A binder for this cupin type-2 domain-containing protein from Neiella has to reconcile two kinds of chemistry. The surface mixes loops rich in polar groups with hydrophobic side chains on the neighbouring strands, and covering the greasy parts pays only if the polar groups buried alongside them find hydrogen-bond partners.

The target sequence is: MGRIFDISVKQGIAISTLFGDTEPAALPHQGWQIETHSAAGIDYALLTATESAVEFPLHADDNAWFGYVVAGAGELLLGDQNSLTESVTYQTGDVIVFQPGTFHGWKVASSETKLLFAKPT

The starting binder, a nanobody, is: DVQLVESGGGLVQPGGSLRLSCAASGDIFGLGPMGWYRQAPGKQRELVATIGYFGSTYYADSVKGRFTISRDNAKNTVYLQMNSLRPEDTAVYYCNAFRMKGLLTYTEYWGQGTLVTVSS

Modelled complex:
């Protein structure tokens, strides 16, 4: 359970709990769950999956997202809506940045996968 | 929008086989995973099997080894081969598909269902 430190010169330090008031929700594609949280001007999403998860489908967002592989390994899928153009492996510790409109998806290859994403609200 | 049309249901004896088909039409560009749910009388709808656009699959424990899901992306059609059918497999089978628009945003599509009855 992580904490968010919201630090400013005028107001000092405010502390809250990342995902402290959220619960995981199952996504329609099997084996994936998501938690979302918004605090201090940042939107967060945590994707989790087990080794039996089906592929996370190719999708895009209008916003840029910063991503960090908290745990796990697998393949990052790149393409357009129905065509895979390339893939690359990912592993724990990788940073993944999605520019707006970039179609991507994931396959898992480990027993546990956690992908943390953030963007400005 | 997207239309899903199931076919292939019917009456079959225990131990028999059926093959269900679900054809997708309309605005199908970007349509991703497809799959099958079923609903028996007096029960909640349950997932049977799903298949991603790139071929990953999931099966409910109750059908593993007996059912096989496949898809033909050129025809936008998903199939469910059901073997070794049991009376407990009797249900209306619904085709399902969805399209992710963003990390938290998706649209689901459902067919009207096709009845499978397994009875002697």
């Amino acid at each position: 359970m992580g904490r968010i430190f919201d630090i400013s010169v005028k107001q000092g330090i405010a502390i809250s709990t990342l995902f402290g008031d959220t619960e995981p929700a199952a996504l329609p594609h099997q084996g994936w769950q998501i938690e979302t949280h918004s605090a201090a001007g940042i939107d967060y999403a945590l994707l989790t999956a087990t080794e039996s998860a089906v592929e996370f489908p190719l999708h895009a967002d209008d916003n840029a997202w910063f991503g960090y592989v908290v745990a796990g390994a697998g393949e990052l899928l790149l393409g357009d809506q129905n065509s895979l153009t390339e893939s690359v492996t990912y592993q724990t510790g990788d940073v993944i940045v999605f520019q707006p409109g970039t179609f991507h998806g994931w396959k898992v290859a480990s027993s546990e996968t956690k992908l943390l994403f953030a963007k400005p609200t | 929008d997207v239309q899903l049309v199931e076919s292939g249901g019917g009456l079959v004896q225990p131990g028999g086989s059926l093959r269900l088909s679900c054809a997708a039409s309309g605005d199908i560009f970007g349509l991703g995973p497809m799959g099958w749910y079923r609903q028996a009388p007096g029960k909640q709808r349950e997932l049977v099997a799903t298949i991603g656009y790139f071929g990953s699959t999931y099966y409910a424990d109750s059908v593993k080894g007996r059912f096989t899901i496949s898809r033909d992306n050129a025809k936008n059609t998903v199939y469910l081969q059901m073997n070794s059918l049991r009376p407990e497999d009797t249900a209306v089978y619904y085709c399902n598909a969805f399209r992710m628009k963003g990390l938290l945003t998706y649209t689901e599509y459902w067919g009207q269902g096709t009845l499978v009855t397994v009875s002697s």

All structures and binding changes here are computed rather than measured, and reflect how a model judges each variant's interface. Numbering runs sequentially along each chain, without an antibody scheme. Each mutant is made from the incumbent, the best design so far. At first that is the starting nanobody, which the model cannot place on the target with confidence.

## Mutant 1: a pair in CDR2

Changing glycine 52 to lysine and tyrosine 58 to phenylalanine weakens predicted affinity. One substitution adds a long cationic side chain and the other removes a hydroxyl. Neither version of the binder has a reliable pose, so there are no contacts to explain the decline.

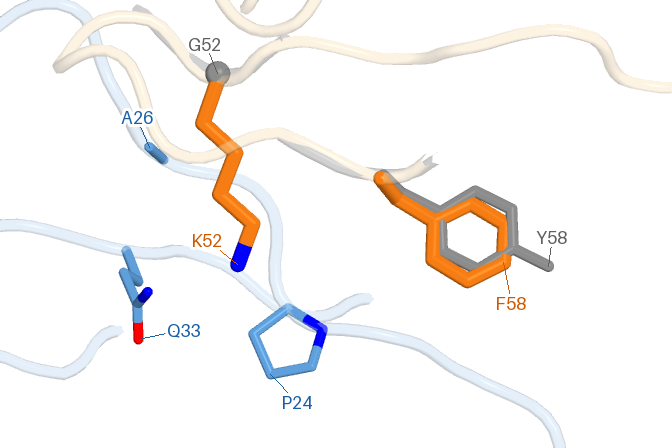
Glycine 52 to lysine and tyrosine 58 to phenylalanine near target Pro24, Ala26 and Gln33, with the old binder laid onto the new pose, old side chains gray, new ones orange and target residues blue. In every panel, a dashed line is a polar contact in that particular model; some don't hold up in repeat predictions, and the text doesn't count them.

## Mutant 2: polar residues in CDR1 and CDR3

With phenylalanine 29 to asparagine, methionine 100 to glutamine and glycine 102 to serine, the nanobody is predicted to bind far more tightly than the incumbent. A defined pose emerges. In CDR3, Gln100 hydrogen-bonds to target His29 and packs against that residue and the target's Phe56, Pro57 and His59. Ser102 only brushes target His59, Ala60 and Asp61, while Asn29 in CDR1 grazes target Gln81.

Glutamine has roughly methionine's reach but ends in an amide, which plausibly suits a recess lined with histidines. It has the richest contacts of the three, though its contribution is not isolated. This mutant becomes the incumbent.

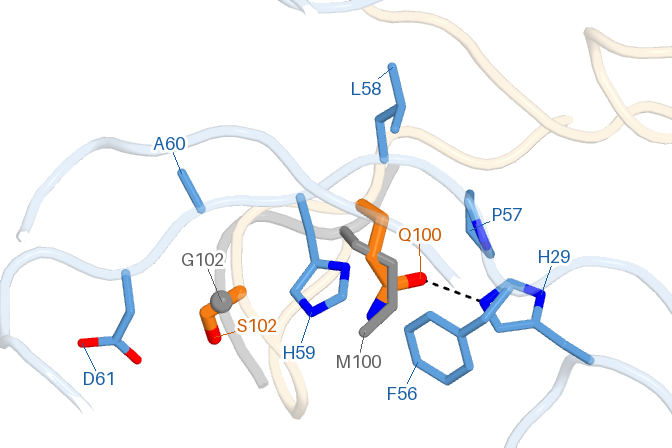
Methionine 100 to glutamine and glycine 102 to serine, with target His29 and the stretch from Phe56 to Asp61.

## Mutant 3: all three loops

Together, leucine 31 to serine, glycine 52 to tyrosine, tyrosine 53 to histidine and serine 102 to tryptophan sharply decrease predicted affinity. The model no longer settles on a pose. In the incumbent, Leu31 has a backbone hydrogen bond with target Asn82, and Tyr53 packs on that same residue while making a backbone hydrogen bond with target Glu55. Gly52 and Ser102 are small residues at the edge of contact, so large rings there may simply lack room.

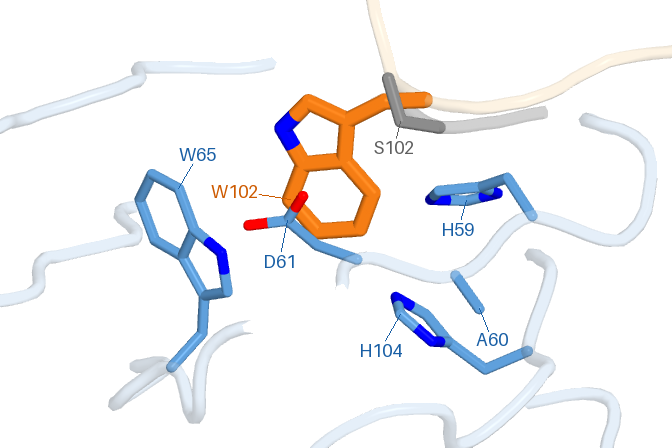
Serine 102 to tryptophan, with target His59, Ala60, Asp61, Trp65 and His104.

## Mutant 4: late CDR2 and position 101

In terms of predicted binding, glycine 55 to isoleucine, serine 56 to aspartate, tyrosine 58 to isoleucine and lysine 101 to arginine are a long step backward. Again the pose becomes uncertain. The incumbent's Ser56 lies against target Val54 and Glu55 and hydrogen-bonds with the latter, including its backbone; Gly55 skims the same glutamate. An aspartate here would probably be repelled. The mutant also gives up the Tyr58 ring that rests on target Gln30 and Val54, and replaces Lys101, whose backbone pairs with that of target Ala60.

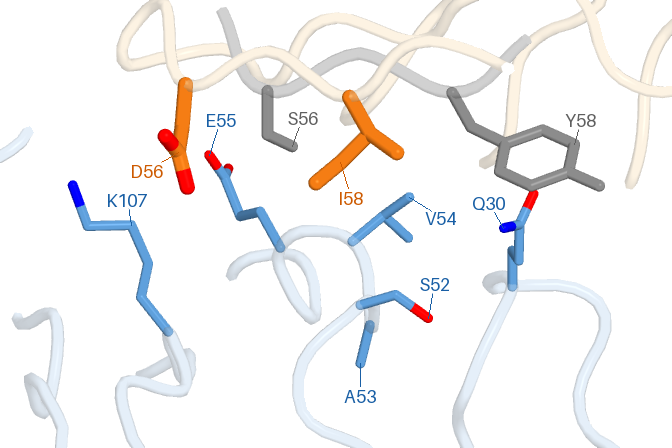
Serine 56 to aspartate and tyrosine 58 to isoleucine, with target Gln30, Val54, Glu55 and Lys107.

## Mutant 5: one substitution per loop

It seems that proline 33 to isoleucine, tyrosine 53 to arginine and lysine 101 to asparagine are, as a set, inconsequential for predicted binding. Ile33 keeps proline's contact with target Pro57 and reaches target His29 too. Arg53 reproduces tyrosine's contacts with target Glu55 and Asn82, whereas Asn101 loses the backbone pairing with target Ala60.

Elsewhere, binder Leu103 trades target Ile34 for Trp65 and Phe117, and binder Phe98 gains target Pro57, but Ser56 and Gln100 each give up hydrogen bonding. Gains and losses appear to cancel, and the incumbent stays.

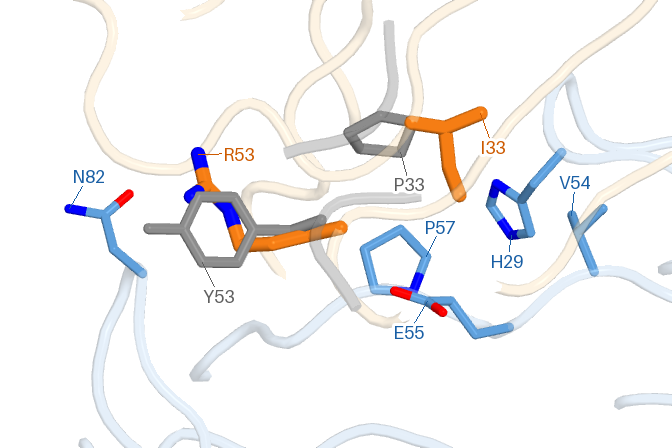
Proline 33 to isoleucine and tyrosine 53 to arginine, with target His29, Glu55, Pro57 and Asn82.

## Mutant 6: alanines in CDR1, with CDR3

For glycine 30 to alanine, proline 33 to alanine, phenylalanine 98 to leucine and lysine 101 to arginine, the direction of predicted binding is steeply downward. The pose survives, and Ala30 even gains packing and a backbone hydrogen bond with target Gln81. Leu98 still meets target Pro28 and His29. However, Ala33 no longer packs on target Pro57, Arg101 loses the backbone bond to target Ala60, and Leu103 exchanges target Phe56 for Trp65. Since both proline and isoleucine reach the target's Pro57, alanine may be too short, although the contacts hardly account for so large a fall.

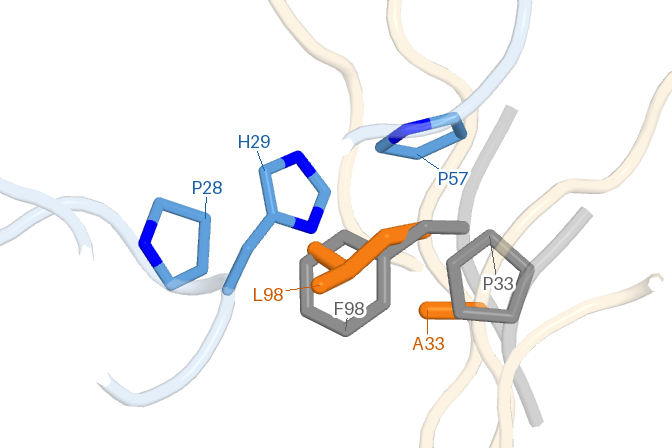
Phenylalanine 98 to leucine and proline 33 to alanine, with target Pro28, His29 and Pro57.

## Mutant 7: positions 58, 101 and 103

Introducing tyrosine 58 to asparagine, lysine 101 to glycine and leucine 103 to phenylalanine greatly weakens predicted affinity. No dependable pose remains. The incumbent's Leu103 sits among target Ile34, Leu47, Phe56 and His59, a largely hydrophobic pocket where phenylalanine has the appropriate chemistry but perhaps too much bulk. Glycine could also loosen CDR3, and asparagine offers target Gln30 and Val54 less surface than tyrosine does.

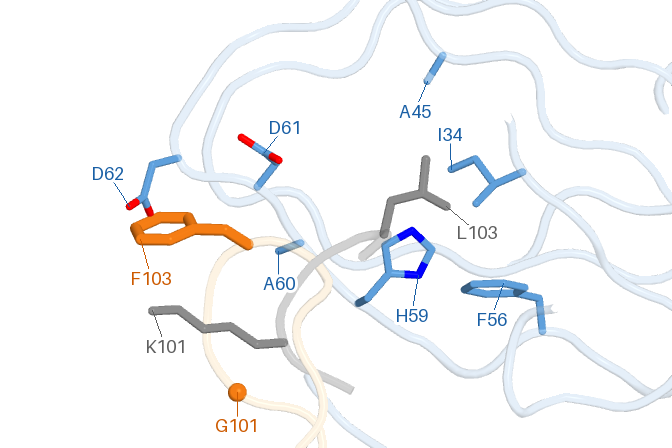
Leucine 103 to phenylalanine and lysine 101 to glycine, laid onto the earlier design's pose, with target Ile34, Phe56, His59 and Ala60.

## Mutant 8: rings added and removed

The mutant carrying glycine 30 to tyrosine, tyrosine 53 to lysine, phenylalanine 54 to aspartate and phenylalanine 98 to methionine is predicted to be a much looser binder. The model cannot place it reliably. Binder Phe54 had packed against target Glu55, Leu58 and Leu84, and aspartate would put a charge beside two leucines and another acid. That is a likely culprit, but tyrosine may also crowd target Gln81 and Asn82, which Gly30 only brushed.

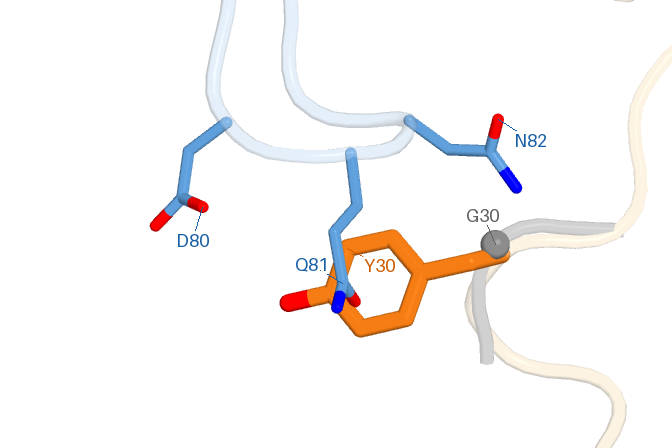
Glycine 30 to tyrosine, laid onto the earlier design's pose, with target Asp80, Gln81 and Asn82.

## Mutant 9: positions 30, 54 and 106

Within the binder, glycine 30 to asparagine, phenylalanine 54 to alanine and tyrosine 106 to aspartate markedly decrease predicted affinity. Here the pose holds. Ala54 retains the backbone hydrogen bond with target Glu55 but loses all of the ring's packing, and Asp106 scarcely reaches target Pro28, on which tyrosine had rested. Binder Tyr53 shifts from target Asn82 to Ser83 and Leu84, Ser56 loses its bond to the target's Glu55 backbone, and Asn30 packs on target Gln81. The new contacts apparently cannot replace the lost aromatic surface.

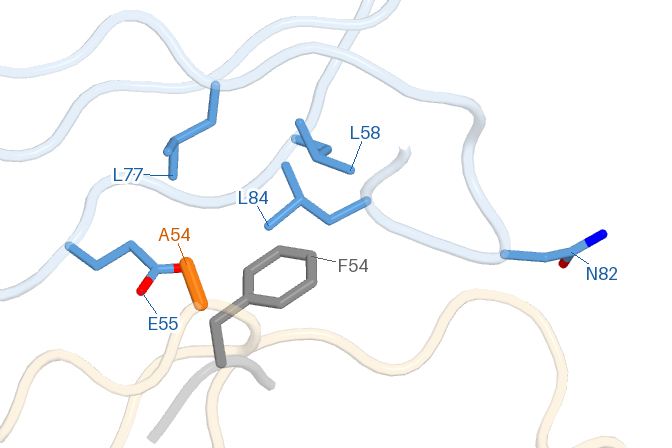
Phenylalanine 54 to alanine, with target Glu55, Leu58, Leu77, Asn82 and Leu84.

## Mutant 10: positions 56, 100 and 103

Serine 56 to histidine, glutamine 100 to tryptophan and leucine 103 to lysine amount to a large predicted step backward. All three replace well-engaged residues, and confidence in the pose is lost. Histidine cannot copy serine's compact fit against target Glu55, tryptophan is much bulkier than the amide bonded to target His29, and lysine brings charge to the pocket at target Ile34. Any of these could be responsible.

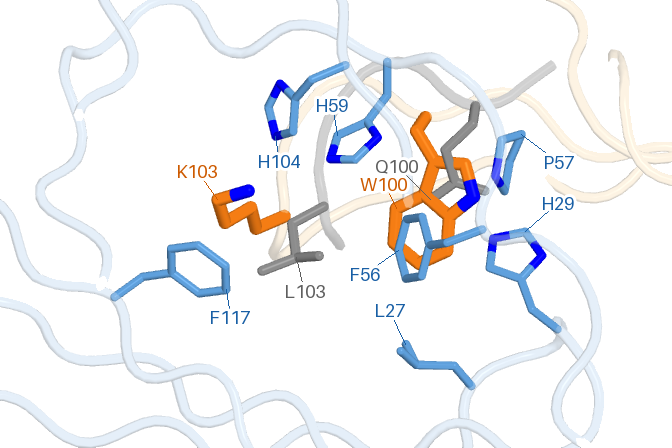
Glutamine 100 to tryptophan and leucine 103 to lysine, with target His29, Phe56, Pro57, His59 and Phe117.

## Mutant 11: a pair in CDR3

Placed in the incumbent, phenylalanine 98 to isoleucine and lysine 101 to asparagine appear favorable to predicted binding. Ile98 packs on target Pro28 and His29 as phenylalanine did, so a ring seems unnecessary there. Asn101 gives up the backbone bond to target Ala60.

The more telling change is at binder Leu103, which leaves target Leu47 and Phe56 for Trp65 and Phe117, while binder Leu104 releases target Ile34. Leu103 reached the same aromatics in mutant 5, which also carried Asn101, so the asparagine may help reseat the loop, though that mutant gained nothing overall. Both substitutions are carried forward.

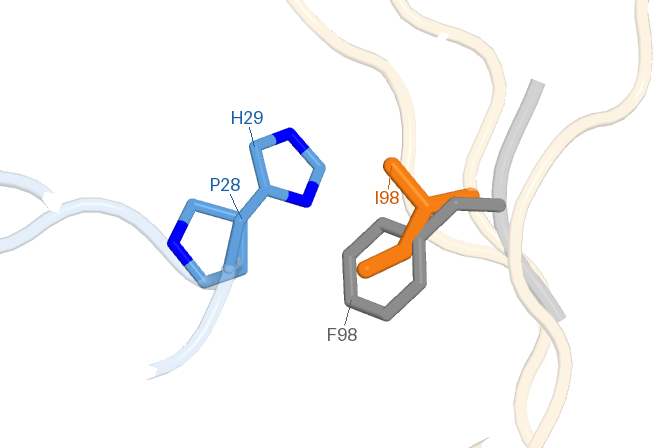
Phenylalanine 98 to isoleucine, with target Pro28 and His29.

## Mutant 12: late CDR3

With leucine 104 to isoleucine and tyrosine 106 to glutamate, predicted binding heads sharply downward. The pose is no longer trustworthy. Leu104 had packed on target Trp65, and isoleucine's branch close to the backbone may disturb that fit. Tyr106 had covered target Pro28. As in mutant 9, an acid at 106 accompanies a large loss, consistent with proline preferring a nonpolar face, though neither mutant tests it alone.

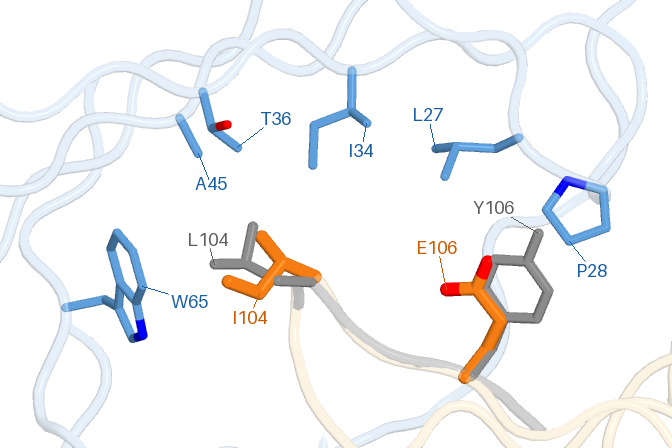
Leucine 104 to isoleucine and tyrosine 106 to glutamate, with target Pro28, Ile34 and Trp65.

## Mutant 13: around the rim

Combining leucine 31 to isoleucine, tyrosine 53 to arginine, threonine 107 to valine and glutamate 108 to glutamine improves predicted affinity. Arg53 preserves the contacts with target Glu55 and Asn82. Ile31 and Gln108 come just within reach of target Asn82 and Pro28, respectively, and position 107 stays clear. Binder Thr50 gains a hydrogen bond to target Gln30.

These modest changes explain little. Adding a cation and removing an anion may suit a site bearing acidic residues, but no salt bridge appears, and Arg53 was also in the neutral mutant 5. This becomes the incumbent.

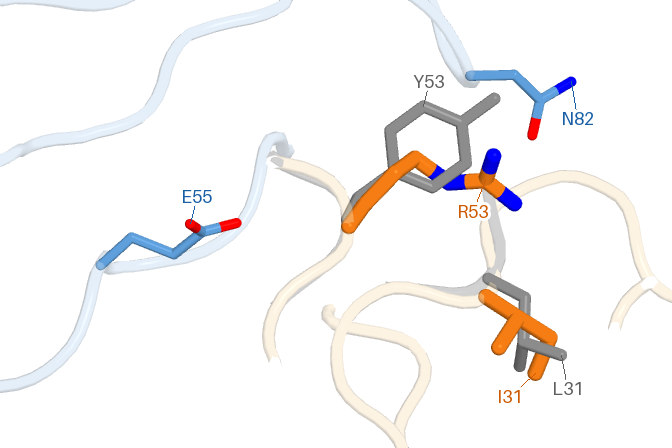
Tyrosine 53 to arginine and leucine 31 to isoleucine, with target Glu55 and Asn82.

## Mutant 14: two acids and an isomer

Threonine 50 to aspartate, tyrosine 58 to glutamate and leucine 103 to isoleucine give a binder predicted to be far looser than the incumbent. Asp50 loses threonine's hydrogen bond to target Gln30, and the binder's framework Leu47 loses its packing there. Glu58 does bond to that glutamine and packs on it and target Val54, but may pay heavily to shed its water.

Ile103 keeps target Ile34 and Phe117, yet loses Trp65 and the backbone hydrogen bond with target Asp61, suggesting that shape matters in this pocket. New contacts from binder Ser56, Gln100 and Leu104 do not compensate.

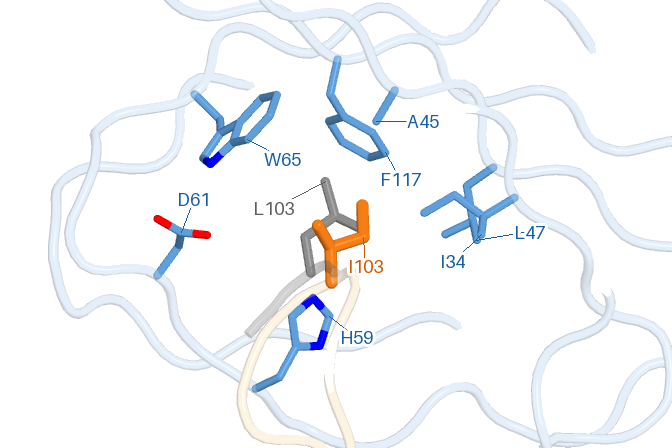
Leucine 103 to isoleucine, with target Ile34, Asp61, Trp65 and Phe117.

## Mutant 15: glycines in CDR3

Changing asparagine 101 to glycine and serine 102 to glycine decreases predicted affinity. Both positions still only skim the target loop around Ala60. Binder Leu104 regains target Ile34, while Thr50 loses its bond to target Gln30. With so little direct contact at stake, the likeliest inference is that consecutive glycines make CDR3 too flexible.

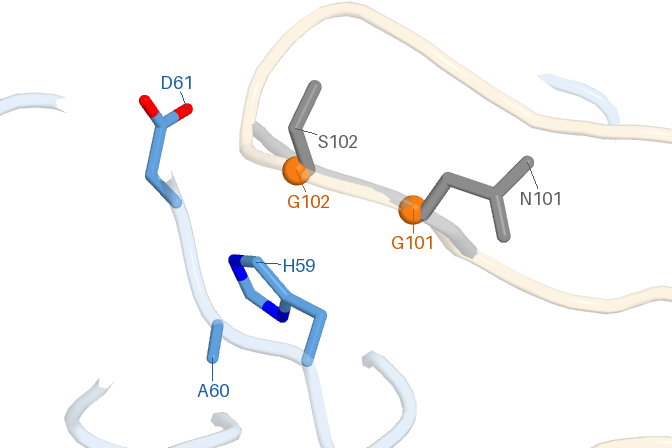
Serine 102 to glycine and asparagine 101 to glycine, with target His59, Ala60 and Asp61.

## What the target asks of a binder

The best design overall is mutant 13, which has a confident modelled interface and is predicted to bind far better than the start. It accumulates Asn29, Gln100 and Ser102 from mutant 2, Ile98 and Asn101 from mutant 11, and its own Ile31, Arg53, Val107 and Gln108.

Its sequence is: DVQLVESGGGLVQPGGSLRLSCAASGDINGIGPMGWYRQAPGKQRELVATIGRFGSTYYADSVKGRFTISRDNAKNTVYLQMNSLRPEDTAVYYCNAIRQNSLLTYVQYWGQGTLVTVSS

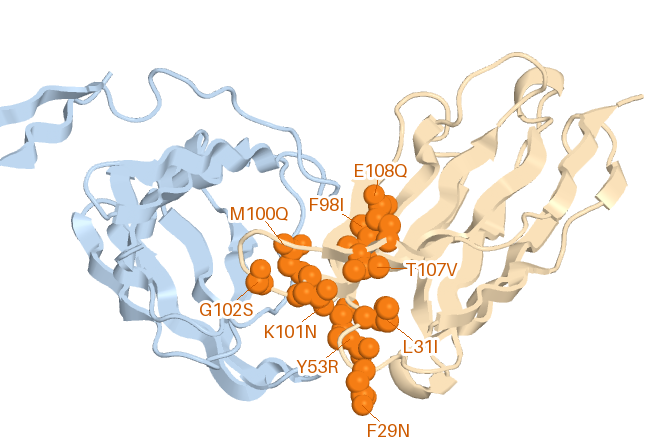
The final complex, with the target pale blue, the binder pale orange and side chains that differ from the start as orange spheres.

Because substitutions always came in groups, preferences at single positions remain inferences. In CDR3, the predictions favor glutamine at 100, bonded to target His29 and packed against target Phe56, Pro57 and His59, and leucine at 103 among target Ile34, Trp65 and Phe117. Isoleucine at 98 and tyrosine at 106 cover target Pro28, while asparagine at 101 and serine at 102 may help hold the loop's shape.

In CDR2, they favor backbone hydrogen bonding with target Glu55 at positions 53, 54 and 56, with arginine or tyrosine at 53, a phenylalanine at 54 to cover target Leu58 and Leu84, and a small serine at 56. Binder Thr50, Tyr58 and framework Leu47 surround target Gln30. In CDR1, Asn29 and Gly30 hydrogen-bond with target Asn82, and position 33 seems to need enough nonpolar bulk to reach target Pro57.

The predictions disfavor sets of substitutions that put acids at binder positions 50, 54, 56, 58 or 106, large rings at 30, 52, 100 or 102, paired glycines at 101 and 102, or phenylalanine, lysine or even isoleucine in place of Leu103.